Antibody Fv designs against a rhodanese-like domain-containing protein

The target was a rhodanese-like domain-containing protein from Elusimicrobia bacterium UBA7019.

Target sequence: MVKEISAQDFVKLDKTKITIIDMREETEYSDSHFEGSINIPVSKFWAGIDSIPKGKAVYVFCNSGYFSEEMVILLEERGYDATNVLGGYKEIKNFMI

Starting Fv, numbered sequentially along each chain: VH: EVQLVESGGGLVKPGGSLKLSCAASGFSVGSFRMSWVRQSPEKRLEWVAEVRAGNGKKYYPDTLTGRFTISRDNAKNTLYLEMTSLRSEDTAMYYCASELFGEEYWGQGTLVTVSA VL: DIVMTQSPSSLAVSVGEKVTMSCRSSQSVYFEDEGKNFLAWFQQKPGQSPKMLIYWASKLESGVPDRFTGSGSGTDFTLTISSVQAEDLAVYYCKQDYSGHTFGGGTKLEIK

The predicted pose of the binder on its target:
Amino acid sequence: MVKEISAQDFVKLDKTKITIIDMREETEYSDSHFEGSINIPVSKFWAGIDSIPKGKAVYVFCNSGYFSEEMVILLEERGYDATNVLGGYKEIKNFMI
Amino acid sequence: EVQLVESGGGLVKPGGSLKLSCAASGFSVGSFRMSWVRQSPEKRLEWVAEVRAGNGKKYYPDTLTGRFTISRDNAKNTLYLEMTSLRSEDTAMYYCASELFGEEYWGQGTLVTVSA
Amino acid sequence: DIVMTQSPSSLAVSVGEKVTMSCRSSQSVYFEDEGKNFLAWFQQKPGQSPKMLIYWASKLESGVPDRFTGSGSGTDFTLTISSVQAEDLAVYYCKQDYSGHTFGGGTKLEIK
Repeated sequence: MVKEISAQDFVKLDKTKITIIDMREETEYSDSHFEGSINIPVSKFWAGIDSIPKGKAVYVFCNSGYFSEEMVILLEERGYDATNVLGGYKEIKNFMI
Repeated sequence: EVQLVESGGGLVKPGGSLKLSCAASGFSVGSFRMSWVRQSPEKRLEWVAEVRAGNGKKYYPDTLTGRFTISRDNAKNTLYLEMTSLRSEDTAMYYCASELFGEEYWGQGTLVTVSA
Repeated sequence: DIVMTQSPSSLAVSVGEKVTMSCRSSQSVYFEDEGKNFLAWFQQKPGQSPKMLIYWASKLESGVPDRFTGSGSGTDFTLTISSVQAEDLAVYYCKQDYSGHTFGGGTKLEIK
């Protein structure tokens, strides 16, 4: 099963100990994004997946979690410790200052 | 280099069965959403099966009523379509496709002819 | 199932002309949670497999020339070729991916 975390718990994590992947398209990311996140759009995810550092837990999200849920499966098959952020950026932004 | 090669098509009588294969190279069939799409002699395109990456959830159009089964063998890097109770309406070119946004590949197809 | 209707069924134009073709779905294909229209356009040249040109209604697949433009939302979609080239001779299909997958009947583009 796909590992999941609430947006509320996600924003409390120590950013220095994790890798944060925002899978929204570039224009959405450029408009606003969670600080410390790396943008790898779902449309380019296959090409970008090997650039993700091994050795840190990976947290992924898109707008709602719809696309990112499937990408956790792919990440885990590639050996990453991956977790989907429930509700995506729509929920994460409610907890940003 | 990504390549998809379908095989197993041929002539079959109504009510018969056939199993199609799609050999993949350049990627793992378990890493992409994989599908079968057919094209009738009238050039109508119809999606007939999909299997998702990873744990392999399978999806079919309502109209096929359980006659077709998609499966994959990760060790052989091969996708399959098992077809049963074939009808003349199933005559088509059958394509294998891999679908990930921004990265889509299709084979050249294998012809299935259902005729008395 | 969502029915996809394409028009016209065929058209013929000269090289350099602008072409528009229409795709209409029987239900909205807009997925609100992600803000995307699950609508793709495919090109099938004679003797070839279909090739995706556009997904999410307007996003170009890698390697597709920018003379191809997808537009529309909800139920009404348009593919535009701004200056047709000889190699654009093909049948063009739309496909929805909102609920299952269904293709339109195609628009055949001929070059005069």

All structures were modeled, so every effect on binding is a prediction rather than a measurement.

The first mutant, VL F31K in CDR-L1, came out far behind the starting design in the prediction. The phenylalanine had rested against target Y66. Lysine still reached that tyrosine, but nearby VL E34 lost its contact with target C62 and its hydrogen bond to the N63 backbone. A flexible, charged chain was probably a poor substitute for a flat ring.

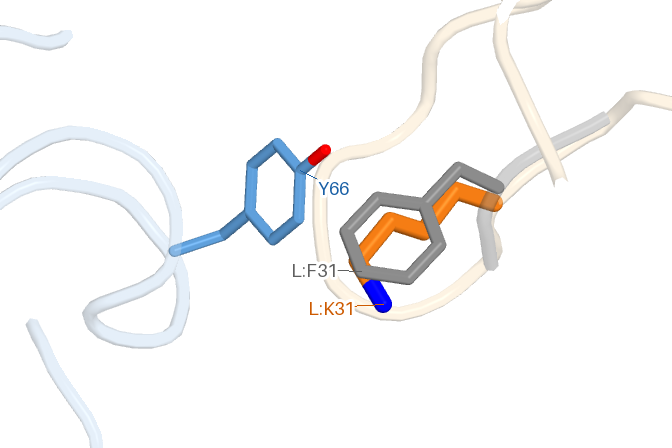
VL F31K beside target Y66, with the old side chain gray, the new one orange and target residues blue. Only one of the repeated predictions is pictured each time, with dashes for its possible hydrogen bonds; the text counts only contacts that most of the models share.

VH R33T with VL F31W also finished behind the starting design. Threonine in CDR-H1 gave up the arginine's salt bridge to target E70, and the tryptophan made no lasting contact where phenylalanine had met target Y66. Either loss could have accounted for the result.

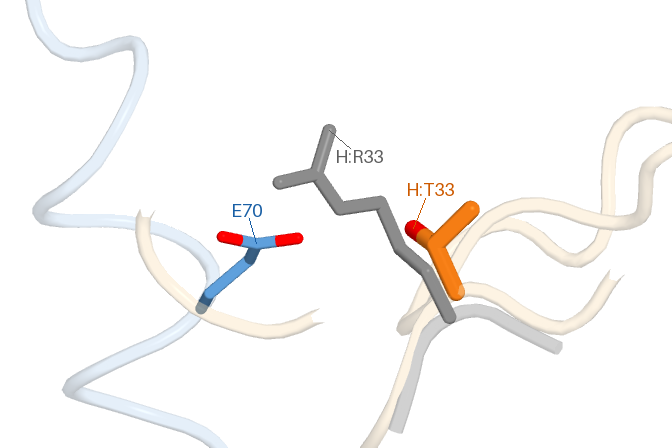
VH R33T near target E70, with the old binder overlaid on the new pose.

VH S31T with VH R52K came out ahead in the prediction and became the incumbent. In CDR-H1, serine had only grazed the target, whereas threonine lay against target L74 and E77 and hydrogen-bonded to E77. In CDR-H2, the lysine lost the arginine's faint contact with target E70. Threonine, which keeps a hydroxyl and adds a methyl group, seemed the likelier contributor, but neither mutation was tested alone.

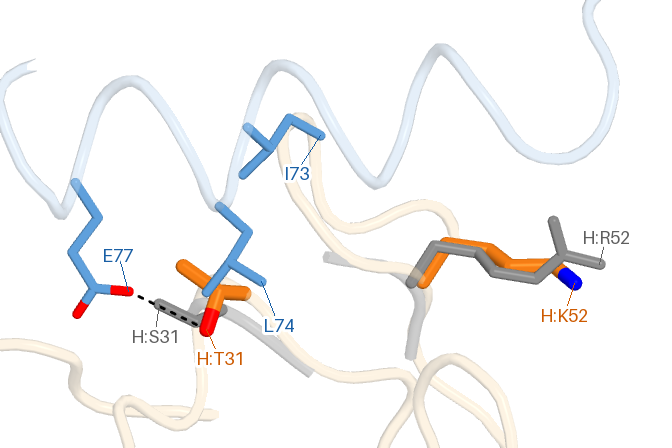
VH S31T and R52K with target I73, L74 and E77, the old binder overlaid on the new pose.

VH E103L in CDR-H3 came out level with the incumbent and was not kept. Glutamate and leucine both leaned on target W46, so removing the charge brought no evident advantage.

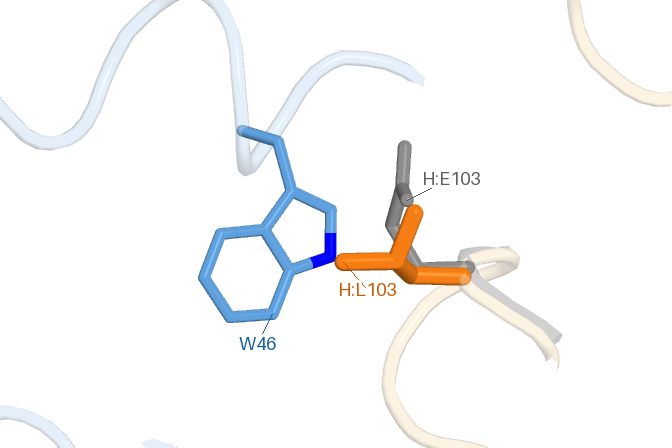
VH E103L next to target W46.

The prediction put VH S28D with VL D33E behind the incumbent. The CDR-H1 serine had been at the edge of contact with target E77, and aspartate placed a negative charge close to that carboxylate. VL position 33 kept its backbone hydrogen bond to target K90. Charge repulsion was a plausible cause, though the mutations were not separated.

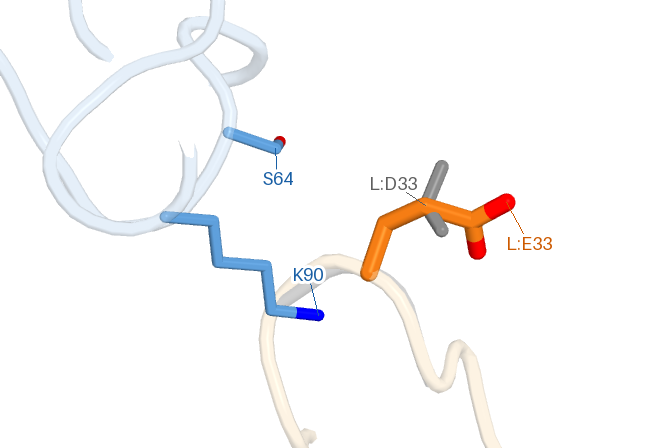
VL D33E with target S64 and K90.

VH F32W in CDR-H1 moved ahead and became the incumbent. Both rings lay against target W46, but the larger indole may have covered it better, and VH F101 now touched W46 too. Contacts also shifted across the interface: VL D33 gained a salt bridge to target K90, and VL K36 switched its salt bridge from target E28 to E25.

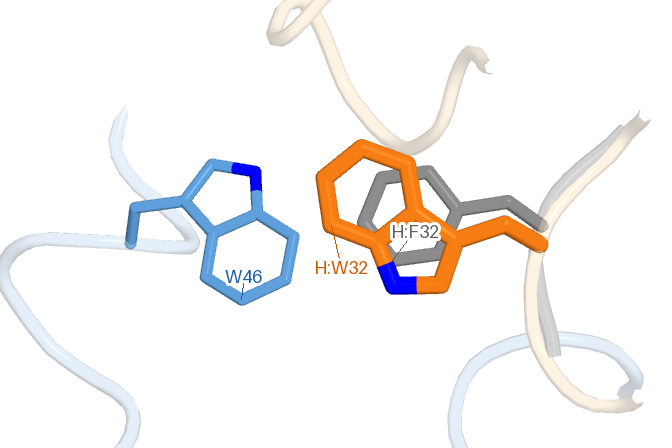
VH F32W against target W46.

Tried on this incumbent, VH E103L came out behind. The leucine still met target W46, but VH L100 lost its backbone hydrogen bond to W46 and VH F101 lost contact with target M23. The cost may have lain in how CDR-H3 sat as a whole.

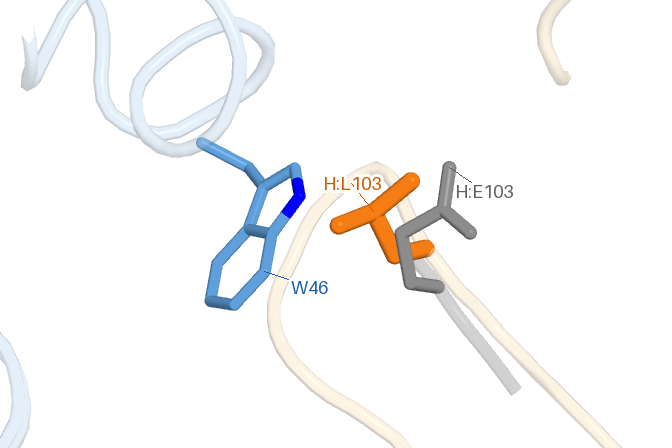
VH E103L alongside target W46.

VL F31L fell behind the incumbent in the prediction. Leucine preserved the contact with target Y66, so the contacts alone did not explain the drop. Together with the lysine mutant, it suggested that Y66 preferred an aromatic partner to a merely hydrophobic one.

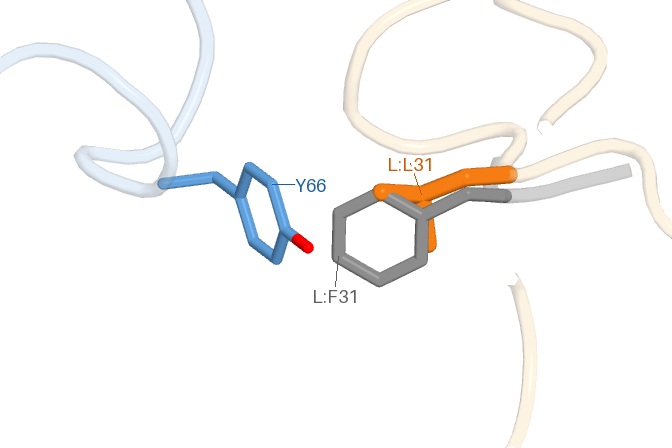
VL F31L beside target Y66.

VH F101L with VL E34A landed far behind. The CDR-H3 phenylalanine had reached across target M23, V42, F45, W46, F67, E70 and M71, and the smaller leucine lost M23, V42 and M71. In CDR-L1, alanine still touched target Y66 and F67 but gave up the glutamate's hydrogen bonds to N63 and S64 in the neighboring target loop. The mutant thus thinned a hydrophobic cluster and removed a polar anchor at once, leaving the share of each unknown.

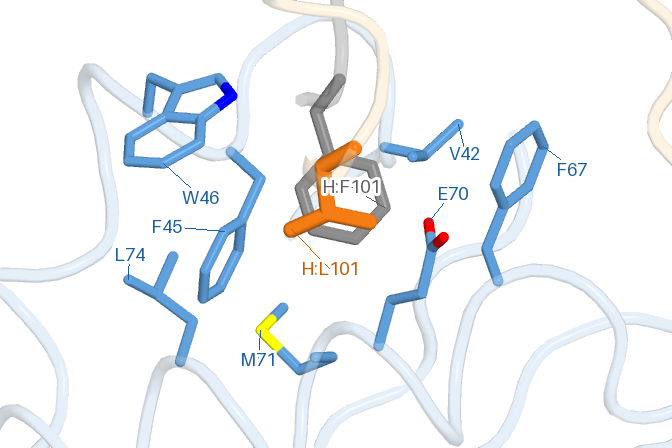
VH F101L among target V42, F45, W46, F67, E70, M71 and L74.

VH W32Y came out behind the incumbent. Tyrosine stayed against target W46, but VH S28 lost a hydrogen bond to target E77, and VH F101 lost its backbone hydrogen bond to W46. Since phenylalanine had also trailed tryptophan here, the larger ring system appeared to seat the VH loops better.

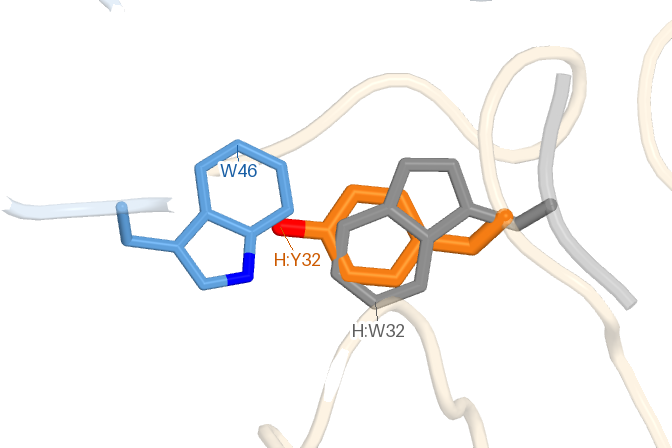
VH W32Y against target W46.

With VH A53N and VL S99K, the design pulled ahead in the prediction, and both mutations entered the incumbent. The CDR-H2 alanine had touched target I73, whereas asparagine lay against target E70 and hydrogen-bonded to it, as suits an amide beside a carboxylate. VL position 99, in CDR-L3, had no persistent target contact before or after. The asparagine offered the more direct explanation, although an indirect effect of the lysine could not be excluded.

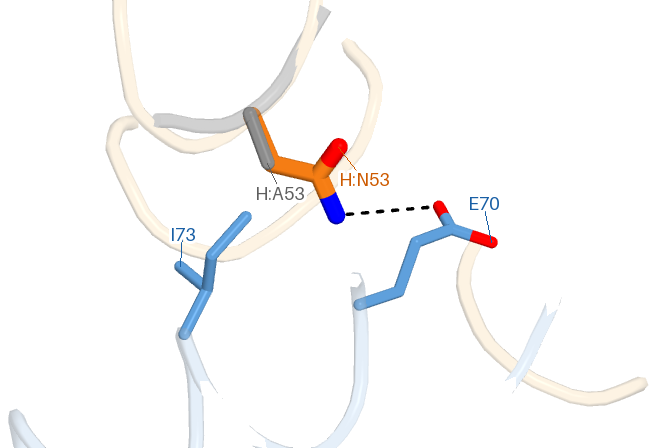
VH A53N with target E70 and I73.

On the updated incumbent, VH E103L again finished behind. Contact with target W46 remained, while VH R33 lost a hydrogen bond to target Y66. Leucine had tied before VH W32 was introduced and trailed afterward, which suggested that its effect depended on its surroundings.

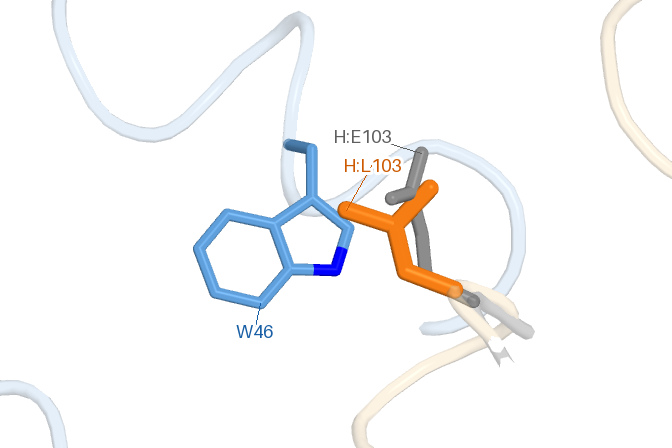
VH E103L and target W46.

The prediction placed VL W56S far behind the incumbent. This CDR-L2 tryptophan had covered target E25, V42 and F67, while serine held no stable contact at all. Its short polar side chain probably left that largely hydrophobic surface uncovered. A new salt bridge from VL K36 to target E25 did not make up the difference.

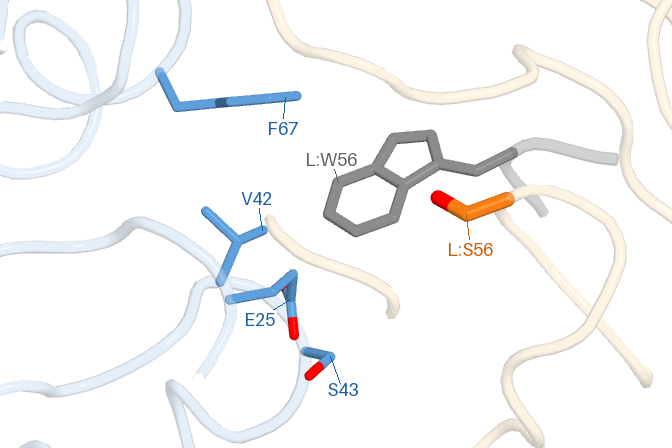
VL W56S with target E25, V42, S43 and F67.

VH N55S with VH K58T drew level with the incumbent and was not carried forward. Neither CDR-H2 position engaged the target before or after mutation, which fit the unchanged prediction.

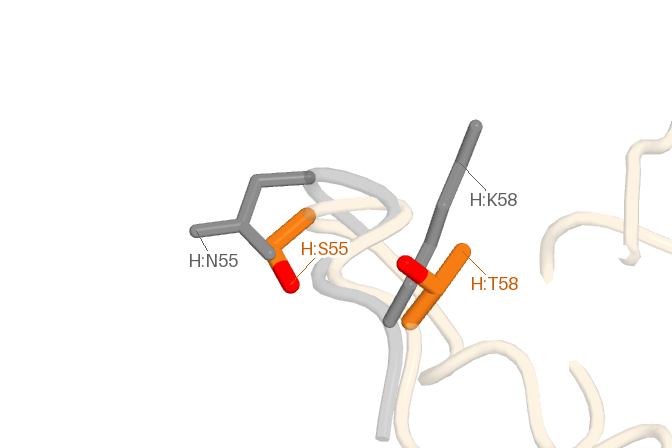
VH N55S and K58T, with no target residue close enough to be drawn.

VH W32Y with VH N53P came out behind. Proline touched target E70 and I73 but could not donate the asparagine's hydrogen bond to E70. Tyrosine remained against target W46, while VH F101 lost its hold on that residue. W32Y had already trailed alone on an earlier incumbent, so the proline's own effect was uncertain.

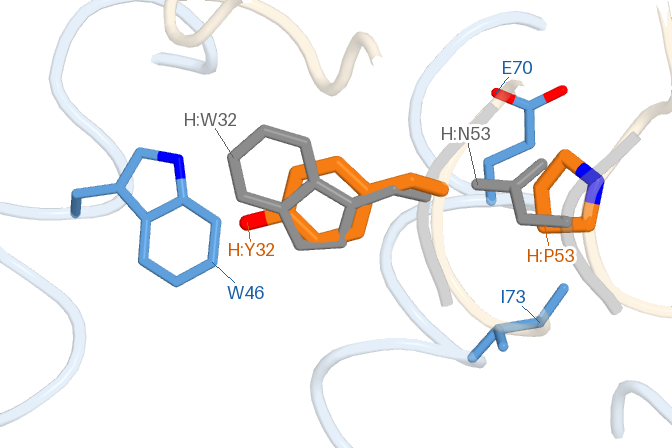
VH N53P and W32Y with target W46, E70 and I73.

VH N55S with VH E103L ended behind the incumbent. The serine stayed clear of the target, the leucine kept the contact with target W46, and VH R33 again lost its hydrogen bond to target Y66. E103L alone had trailed the same incumbent, making it the likely cause.

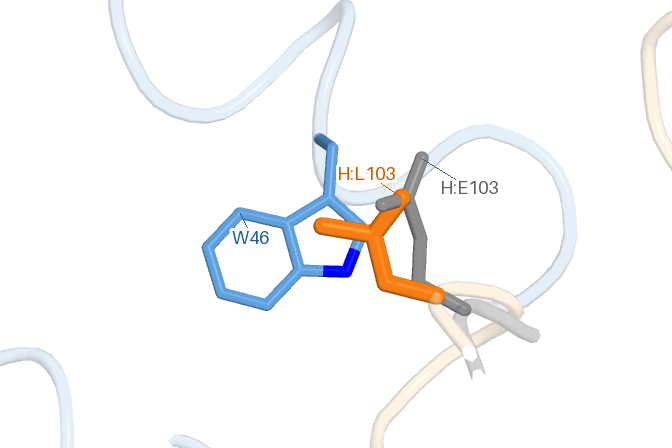
VH E103L near target W46.

The best design overall carried VH S31T, F32W, R52K and A53N with VL S99K. It came out far ahead of the starting design in the prediction, with a confidently modeled interface.

Final Fv: VH: EVQLVESGGGLVKPGGSLKLSCAASGFSVGTWRMSWVRQSPEKRLEWVAEVKNGNGKKYYPDTLTGRFTISRDNAKNTLYLEMTSLRSEDTAMYYCASELFGEEYWGQGTLVTVSA VL: DIVMTQSPSSLAVSVGEKVTMSCRSSQSVYFEDEGKNFLAWFQQKPGQSPKMLIYWASKLESGVPDRFTGSGSGTDFTLTISSVQAEDLAVYYCKQDYKGHTFGGGTKLEIK

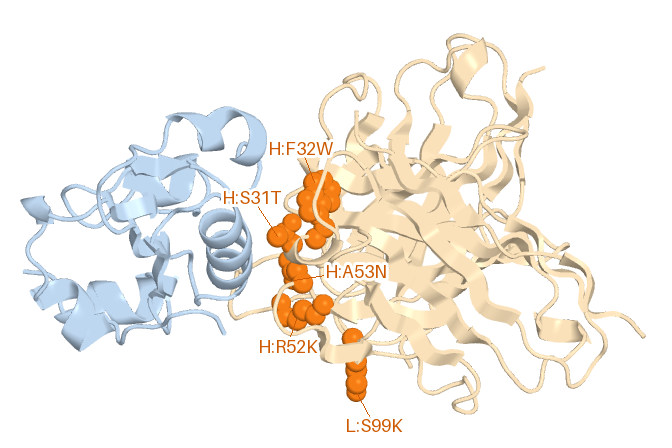
The whole final complex, with the target pale blue, the binder pale orange and side chains that differ from the start as orange spheres.

The predictions favored large aromatic side chains over the target's hydrophobic surface: tryptophan at VH 32 against target W46, tryptophan at VL 56 over target V42 and F67, and phenylalanine at VL 31 against target Y66. Each of these was supported by single mutations. VH F101 filled the cluster around target F45, W46 and F67, though it was only ever changed as part of a pair.

Around that core, the favored designs matched the target's polar groups. VH R33 and N53 engaged target E70, VH S28 and T31 offered small neutral side chains near target E77, and VL E34 hydrogen-bonded to target N63 and S64. The evidence for these came from the modeled contacts and paired mutations. The predictions argued against shrinking the aromatic residues, removing those polar partners, placing an acid beside target E77, or putting leucine at VH 103 once VH W32 was present.